User: How does a small protein grip a site made largely of beta strands, where backbone groups need hydrogen-bond partners and nonpolar side chains lie among charged ones? The target is a galectin from a teleost fish, and the binder is an 87-residue minibinder.

Target: MLITINGQVKPNAKMFTVDFLRGKDIAFHFNPRFNEGGKQAIVRNHKMGDRWGKEERGIQTQFPFVPNTPFEMKILCTFNEFKVAVNNTQVLEFKHRIRELSQINRLSIYNDINLASVRAETLP

Starting binder: KKKLYPFSVYQGNKDDDEEKDPFAFVIVDKDGKVIKEKVDSKDFNIKIEVEVKDGKLIITITIEFKDKDDDDKKVVFKFKEIEVDDQ

A model of the two together, with the target as the first chain:
């Protein structure tokens, strides 16, 4: 499954969030933050049984989001992990913690982002 | 029986597990034929495009918010494979 998001970070954004959901659980929480103690970070986690797991924060590039600037983000769900690319550069990978991949069937996008389009590519 | 692929778009809260009234949806078959479609956009201008390419079902949902200053917007996309009896 490949998700392509075209959006624009709002002016003076504090954060935005993309959640991949399995029922009430969050399989992949993707949360760029623009000023966390004066620094930018991308926080990833899962949530199961109303409990957050361990945060992951490492990224493979510089922080890719610029306030008030359009972006294209691709999120590929493979057998082993989510892969995130922004403007054709891979930024991070997140290994699956919730393994029932066929049950991950909701995508939630919110906070300081103006959404332009979402493209879903799946196999019949 | 045959498989159908509903794609729905809701405005909702991040902690809600139920979206009653999607403001847009499409139901397609494996060949990309649109079986049913609805667009009802009070807060959004929405366009839904369906394509089959290289054996993949591709759904593109273009969204324009009518009020760009609303900070409480949350968009939820729901994808669900279903089976129906083939008469």
């Amino acid at each position: 499954m490949l998700i392509t998001i075209n959006g624009q970070v709002k002016p003076n954004a504090k954060m935005f969030t993309v959640d991949f959901l399995r029922g009430k659980d969050i399989a992949f929480h993707f949360n760029p933050r623009f000023n966390e103690g004066g620094k930018q970070a991308i926080v990833r986690n899962h949530k199961m049984g109303d409990r957050w797991g361990k945060e992951e924060r490492g990224i493979q590039t510089q922080f890719p989001f610029v306030p008030n600037t359009p972006f294209e983000m691709k999120i590929l769900c493979t057998f082993n992990e989510f892969k995130v690319a922004v403007n054709n550069t891979q930024v991070l990978e997140f290994k699956h913690r919730i393994r029932e991949l066929s049950q991950i069937n909701r995508l939630s996008i919110y906070n300081d982002i103006n959404l332009a389009s979402v493209r879903a590519e799946t196999l019949p | 029986k045959k498989k159908l692929y509903p794609f729905s778009v809701y405005q909702g809260n991040k902690d809600d597990d139920e979206e009653k009234d999607p403001f847009a949806f499409v139901i397609v078959d494996k060949d990309g034929k649109v079986i049913k479609e609805k667009v009802d956009s009070k807060d959004f201008n929405i366009k839904i495009e369906v394509e089959v390419k290289d054996g993949k079902l591709i759904i593109t949902i273009t969204i324009e918010f009518k009020d760009k200053d609303d900070d409480d917007k949350k968009v939820v996309f729901k994808f669900k494979e279903i089976e129906v009896d083939d008469q």

Reply: This design begins by pairing backbones. Binder strand 5, through L57, I59, I61 and I63, runs along the target from T122 to A116. Binder strand 6, through V75, F77 and F79, follows the target from I109 to N105. All structures and outcomes here are model predictions, not experimental results. Substitutions always refer to the binder, and each variant is compared with the parent, the best design so far.

User: What does D40S do, in a binder loop?

Reply: It is predicted to improve binding, and it enters the parent. Neither aspartate nor serine keeps a steady contact with the target. Elsewhere, binder V76 comes to rest against target R106, while binder E19 loses its salt bridge to that arginine. The contacts offer no clear reason for the gain.

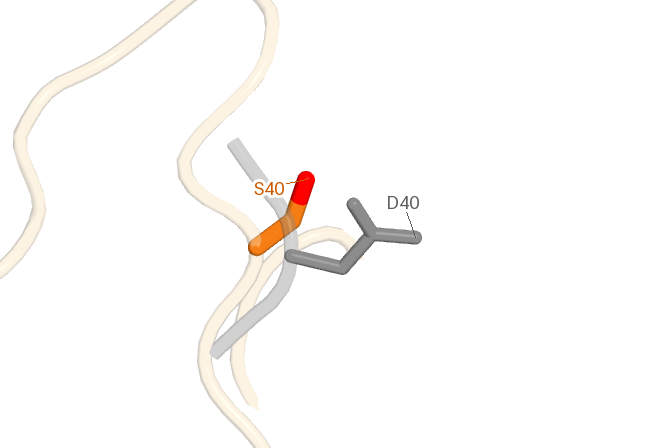
D40S, with no target residue near enough to draw; close-ups show old side chains in gray, new ones in orange and target residues in blue. These views use one predicted model apiece and draw its polar contacts as dashes; the description keeps to bonds found in a majority of the models.

User: And F77K, on strand 6?

Reply: Predicted binding is severely impaired, with no reliable placement of the binder. The parent's F77 hydrogen-bonds to the backbone of target L107 and sets its ring among target L107, I109, L115 and V118. Lysine probably fails because it brings a charge into this nonpolar cluster and lacks the ring's broad surface.

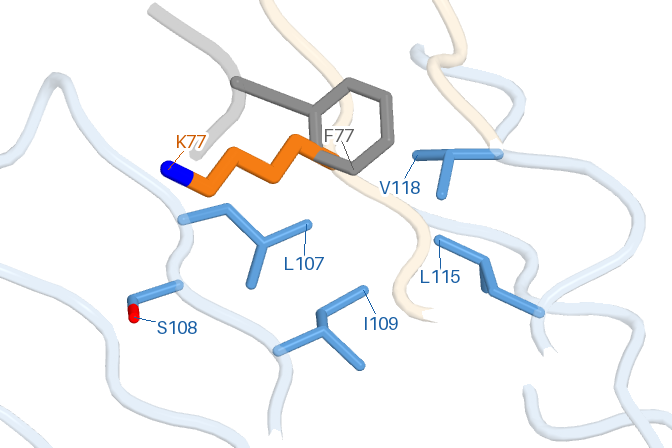
F77K, overlaid on the parent's pose, with target L107, I109, L115 and V118.

User: What about K56W/D71E/F77L?

Reply: This variant is predicted to impair binding greatly. L77 keeps the backbone bond, but of the cluster it reaches only target V118. W56 lies along target E121, T122 and L123, and E71 exchanges a salt bridge with target K10 for a hydrogen bond to target N114. An underfilled cluster is a plausible cause, though the other substitutions may contribute.

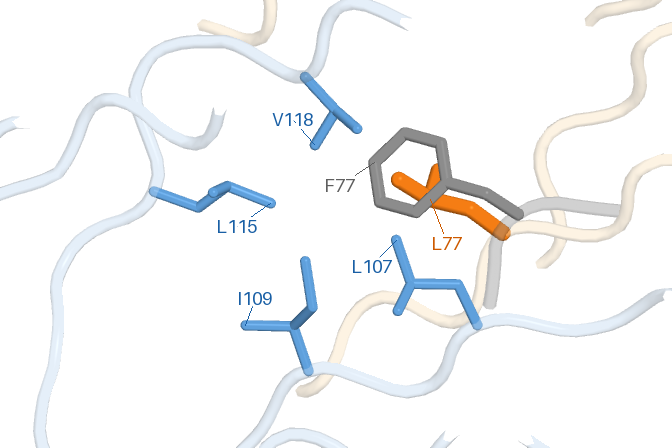
F77L with target L107, I109, L115 and V118.

User: How does D69S/V75H/V76I fare?

Reply: It brings a large predicted impairment. H75 retains valine's backbone bond to target I109 and its contact with target L115, although it is more polar. I76 loses valine's contact with target R106, and S69 merely brushes target N114. No single cause can be picked out.

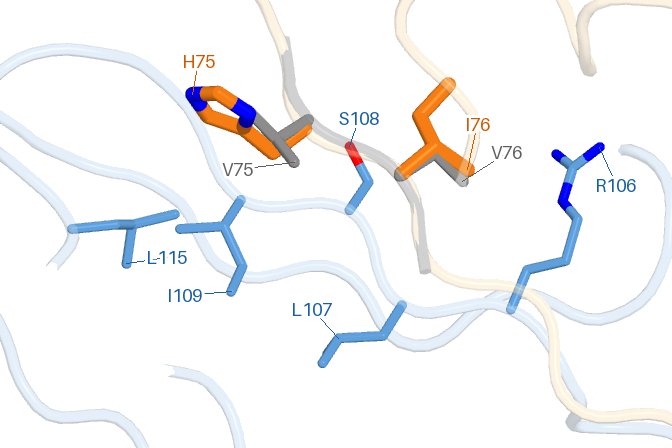
V75H and V76I with target R106, S108, I109 and L115.

User: What happens with K74Q/V75A/F79Y?

Reply: Binding is predicted to be much weaker. Q74 stays against target Y110 and adds a hydrogen bond to target S108. Y79 keeps phenylalanine's contacts with target M1, N105 and R106, while the short A75 no longer reaches target L115. That lost contact or the added tyrosine hydroxyl could matter, but their effects are not separated.

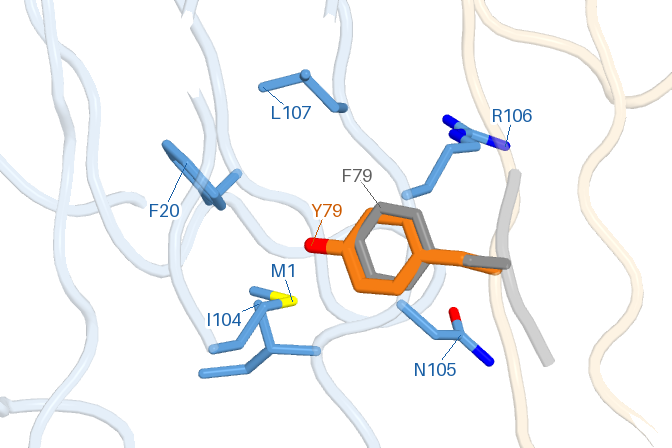
F79Y with target M1, I104, N105 and R106.

User: And I59V alone, on strand 5?

Reply: Predicted binding is essentially unchanged, so the parent keeps isoleucine. Both residues make the same backbone hydrogen bond with target A120. Valine is also beta-branched and suits a strand, which probably explains why a methyl group can be spared.

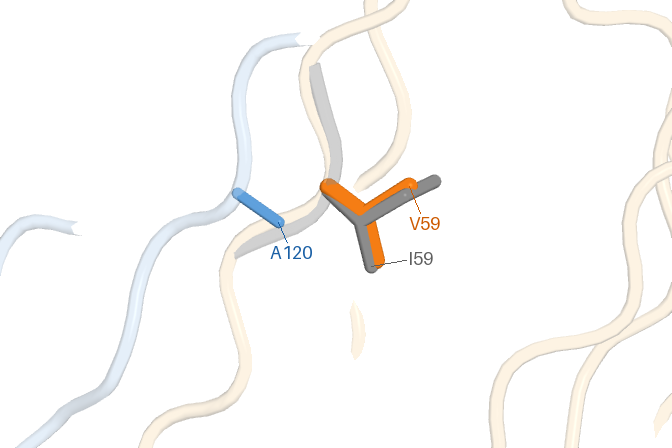
I59V with target A120.

User: What comes of F7H/F79G?

Reply: The pair is predicted to impair binding sharply, and the complex has no dependable arrangement. In the parent, F7 on strand 1 only grazes target T122, whereas F79 meets target M1, N105 and R106. Glycine removes that ring and loosens the strand, making it the likelier culprit, though F7H is not cleared.

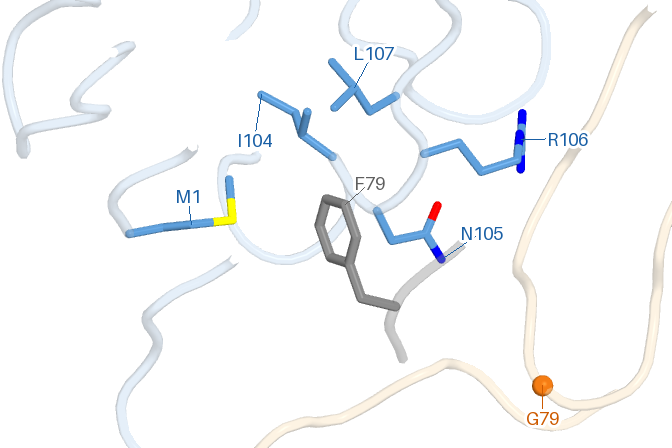
F79G, overlaid on the parent's pose, with target M1, N105 and R106.

User: How about G12A/F23L/V75I?

Reply: Together they are predicted to improve binding, and all three join the parent. I75 keeps valine's backbone bond to target I109 and its contact with target L115. Positions 12 and 23 have no steady target contact before or after. Binder Y10 gains a hydrogen bond to target R106, and binder K14 settles against target Y110. These additions may help, but no one substitution earns the credit.

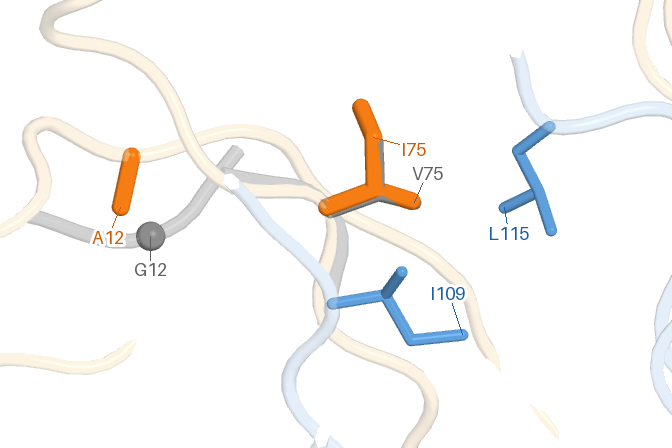
V75I and G12A with target I109 and L115.

User: What does I59P/I82R/V84Y give?

Reply: A heavy predicted loss of binding, with no trustworthy pose. The parent's I82 and V84, on strand 6, make no lasting target contact, but I59 pairs with the backbone of target A120. Proline has no amide hydrogen and distorts strands, so it plausibly breaks that pairing. The other two could also disturb the binder's fold.

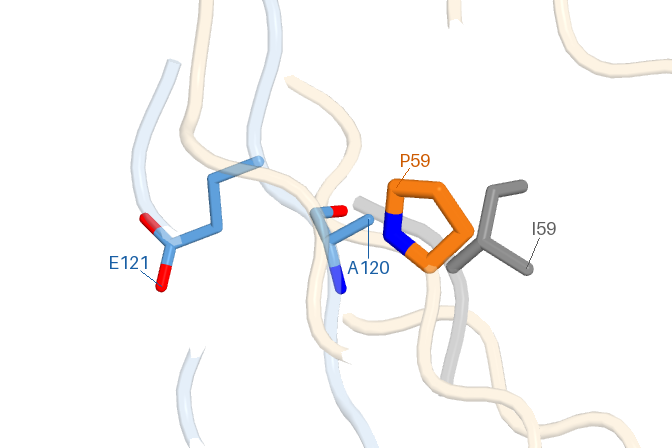
I59P, overlaid on the parent's pose, with target A120 and E121.

User: And K74W/E83Y, both on strand 6?

Reply: They are predicted to impair binding substantially. W74 meets target Y110 as lysine does, and position 83 stays out of steady contact. However, the binder shifts, and its Y5, Y10 and K14 lose their respective contacts with target P124, R106 and Y110. The bulky indole may force that movement, although Y83 could act indirectly.

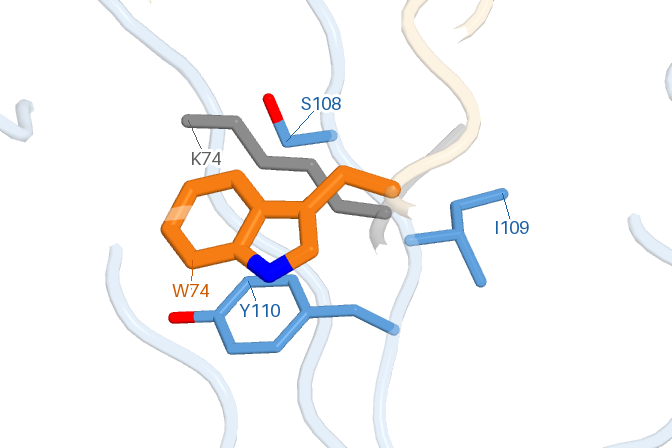
K74W with target S108, I109 and Y110.

User: Where does L57I/I59E/V76N lead?

Reply: To much poorer predicted binding and an unresolved placement. In the parent, L57 and I59 pair with the backbones of target T122 and A120, while V76 lies against target R106 and S108. Glutamate and asparagine are more polar and less inclined to form strands than the residues they replace, so both pairing strands may suffer.

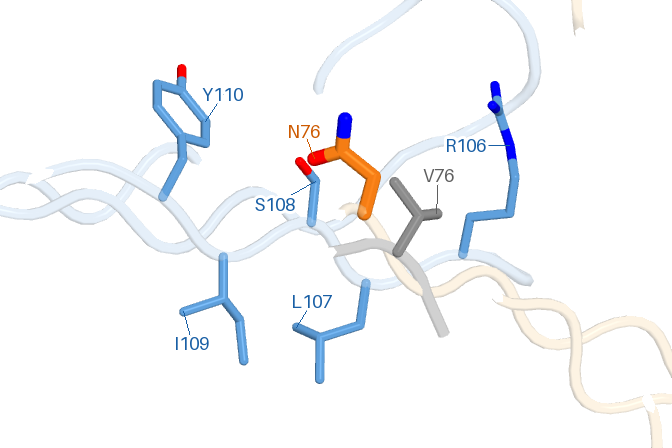
V76N, overlaid on the parent's pose, with target R106, L107 and S108.

User: What is the result of Y5Q/G55Y/I82Q?

Reply: Binding is predicted to be badly impaired, and no convincing complex emerges. The parent's Y5 rests on target P124, a ring-to-ring contact that glutamine cannot reproduce. G55 skims target L123 and P124 from a loop, where tyrosine might crowd the target or strain the turn. I82 has no steady target contact, so any effect there is probably indirect.

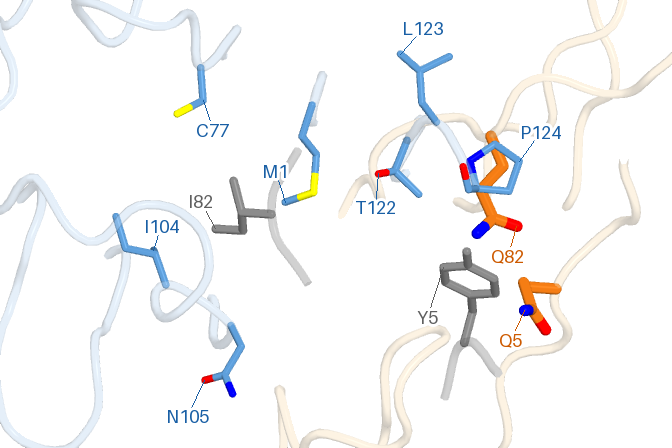
I82Q and Y5Q, overlaid on the parent's pose, with target M1, N105, L123 and P124.

User: What about P22I, in a loop?

Reply: It makes little predicted difference and is not carried forward. Neither residue holds a target contact. Binder D17 gains contacts with target L21, R106 and S108, while binder K14 leaves target Y110, binder D69 loses a salt bridge to target K10, and binder F79 leaves target R106. The gains and losses may cancel.

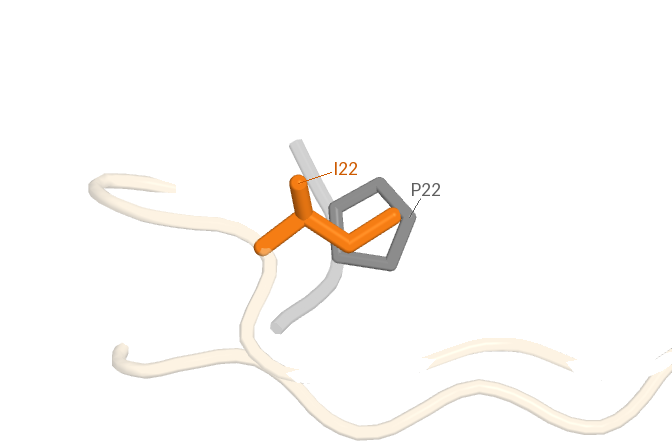
P22I, with no target residue near enough to draw.

User: And I75V/K78E?

Reply: Predicted binding stays about level, and the parent stands. V75 preserves the contacts with target I109 and L115. E78 lies against target R106 as lysine does, without forming a salt bridge, and binder Y10 loses its hydrogen bond to that arginine. Position 78 seems to accept either charge, and the extra methyl of I75 looks dispensable in this combination.

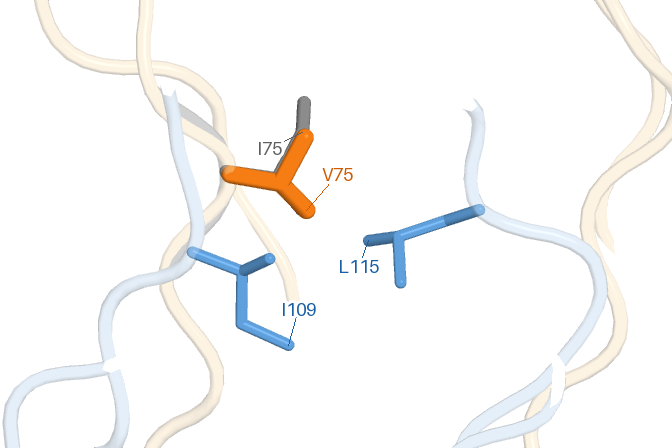
I75V with target I109 and L115.

User: How does V76T/V84I compare?

Reply: It is predicted to impair binding. T76 stays against target R106 and turns valine's contact with target S108 into a hydrogen bond, while position 84 makes no steady contact. Meanwhile binder F77 loses target I109, binder K30 loses target P124, and the salt bridge from binder D69 to target K10 disappears. The new hydrogen bond apparently does not make up for these losses.

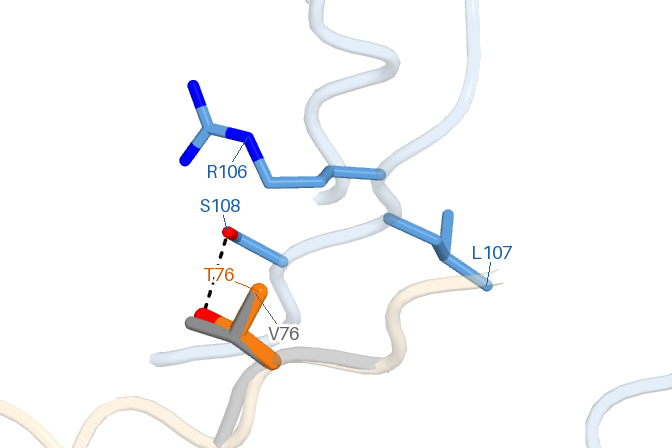
V76T with target R106, L107 and S108.

User: What do P6Y/T62N do, on strands 1 and 5?

Reply: The pair is predicted to improve binding and becomes part of the parent. Position 6 has no steady target contact with either residue, and N62, like threonine, only brushes target A116 and S117. Binder L57 gains a contact with target P124. Replacing proline might make strand 1 more regular, but the contacts explain little and neither substitution is isolated.

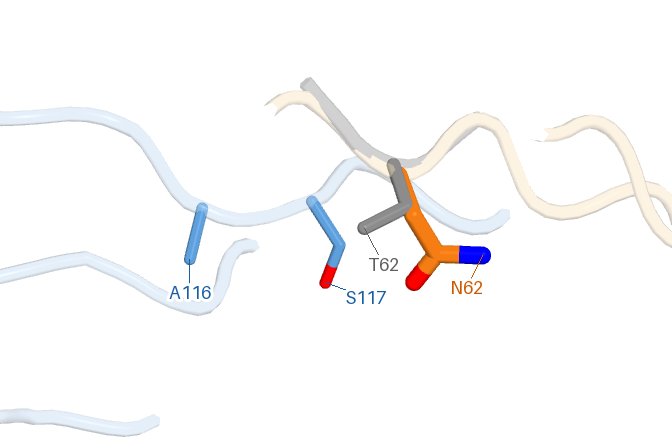
T62N with target A116 and S117.

User: And N62K/I75Q?

Reply: There is no appreciable predicted change, so neither is kept. K62 remains at the fringe of target A116 and S117. Q75 keeps the backbone bond to target I109 but gives up target L115, and binder Y5 and L57 lose target P124. Position 75 can therefore be polar here, which weakens the idea that losing L115 alone explains the alanine variant.

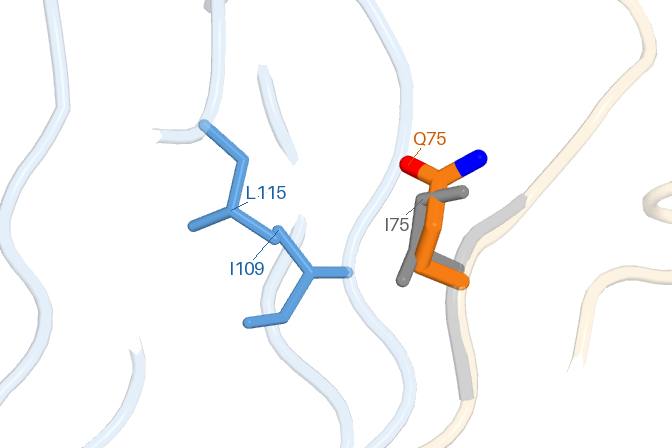
I75Q with target I109 and L115.

User: What about F7E/V76I?

Reply: These are predicted to impair binding. The parent's F7 now rests against target A120, which glutamate scarcely reaches. I76 keeps target S108 but loses target R106. Binder F79 gains target I3 and A120, yet binder Y5, K30 and L57 all leave target P124. A charge beside a nonpolar surface may be costly, though the larger residue at 76 is also suspect.

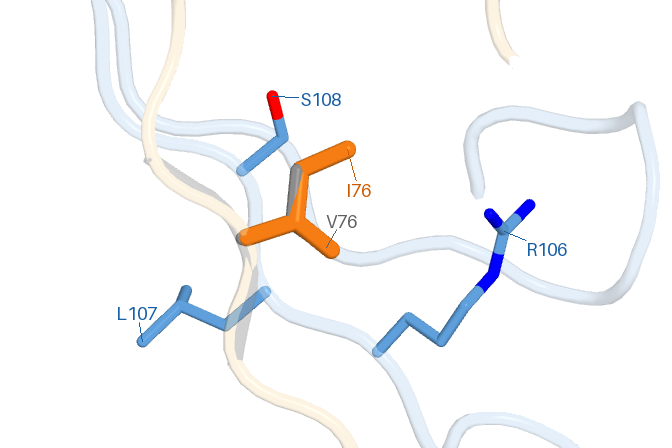
V76I with target R106, L107 and S108.

User: How does I61F/I63P/I75V turn out?

Reply: Predicted binding is impaired. F61 keeps its backbone bond to target V118 and adds side-chain contact there. P63 touches target L115 but loses the backbone bond to target A116. V75 no longer reaches target L115, and binder F7, T60 and F79 lose target A120, R119 and M1, respectively. Since I75V is tolerated in an earlier variant, interrupted pairing at 63 or crowding at 61 seems more likely.

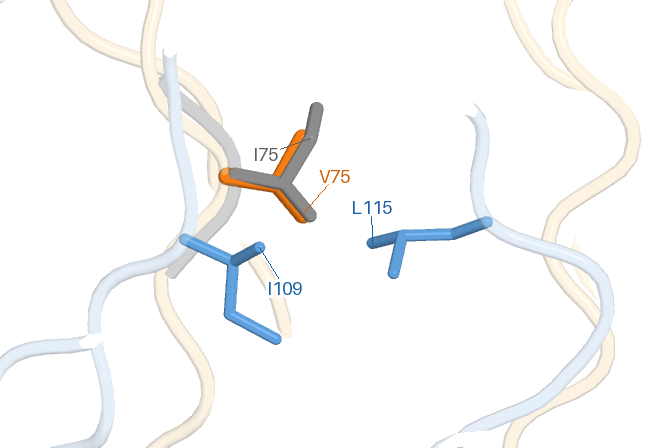
I75V with target I109 and L115.

User: Which design is best overall, and what does this target want?

Reply: The best carries P6Y/G12A/F23L/D40S/T62N/V75I. It is predicted to bind far better than the start, with a confidently modelled interface.

Final binder: KKKLYYFSVYQANKDDDEEKDPLAFVIVDKDGKVIKEKVSSKDFNIKIEVEVKDGKLIITINIEFKDKDDDDKKIVFKFKEIEVDDQ

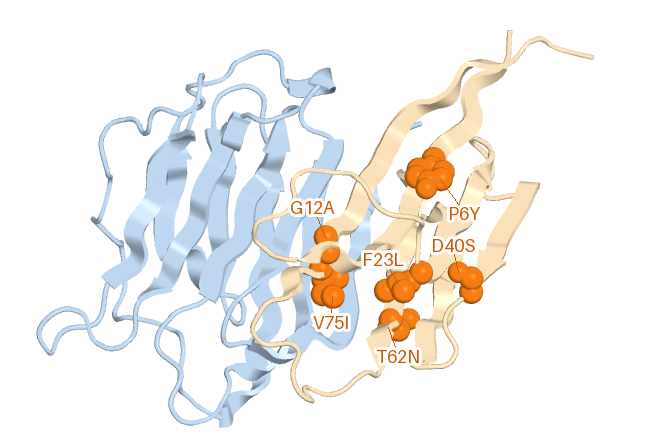
The whole final complex, with the target in pale blue, the binder in pale orange and side chains that differ from the start as orange spheres.

The predictions favor unbroken backbone pairing, with binder 57, 59, 61 and 63 along target T122 to A116, and binder 75, 77 and 79 along target I109 to N105. Strand-forming residues suit these positions, and either isoleucine or valine serves at 59.

The clearest side-chain preference is phenylalanine at binder 77, among target L107, I109, L115 and V118. With less certainty, because the evidence comes from combined substitutions, the predictions favor keeping binder F79 by target M1, V76 against target R106 and S108, K74 on target Y110, F7 on target A120 and Y5 on target P124. Binder positions 62, 75 and 78 allow some variety, and changes away from the interface can help.

They argue against lysine at 77 and, more tentatively, against proline or glycine at the pairing positions, a smaller side chain at 77, or trading established nonpolar contacts for an extra hydrogen bond.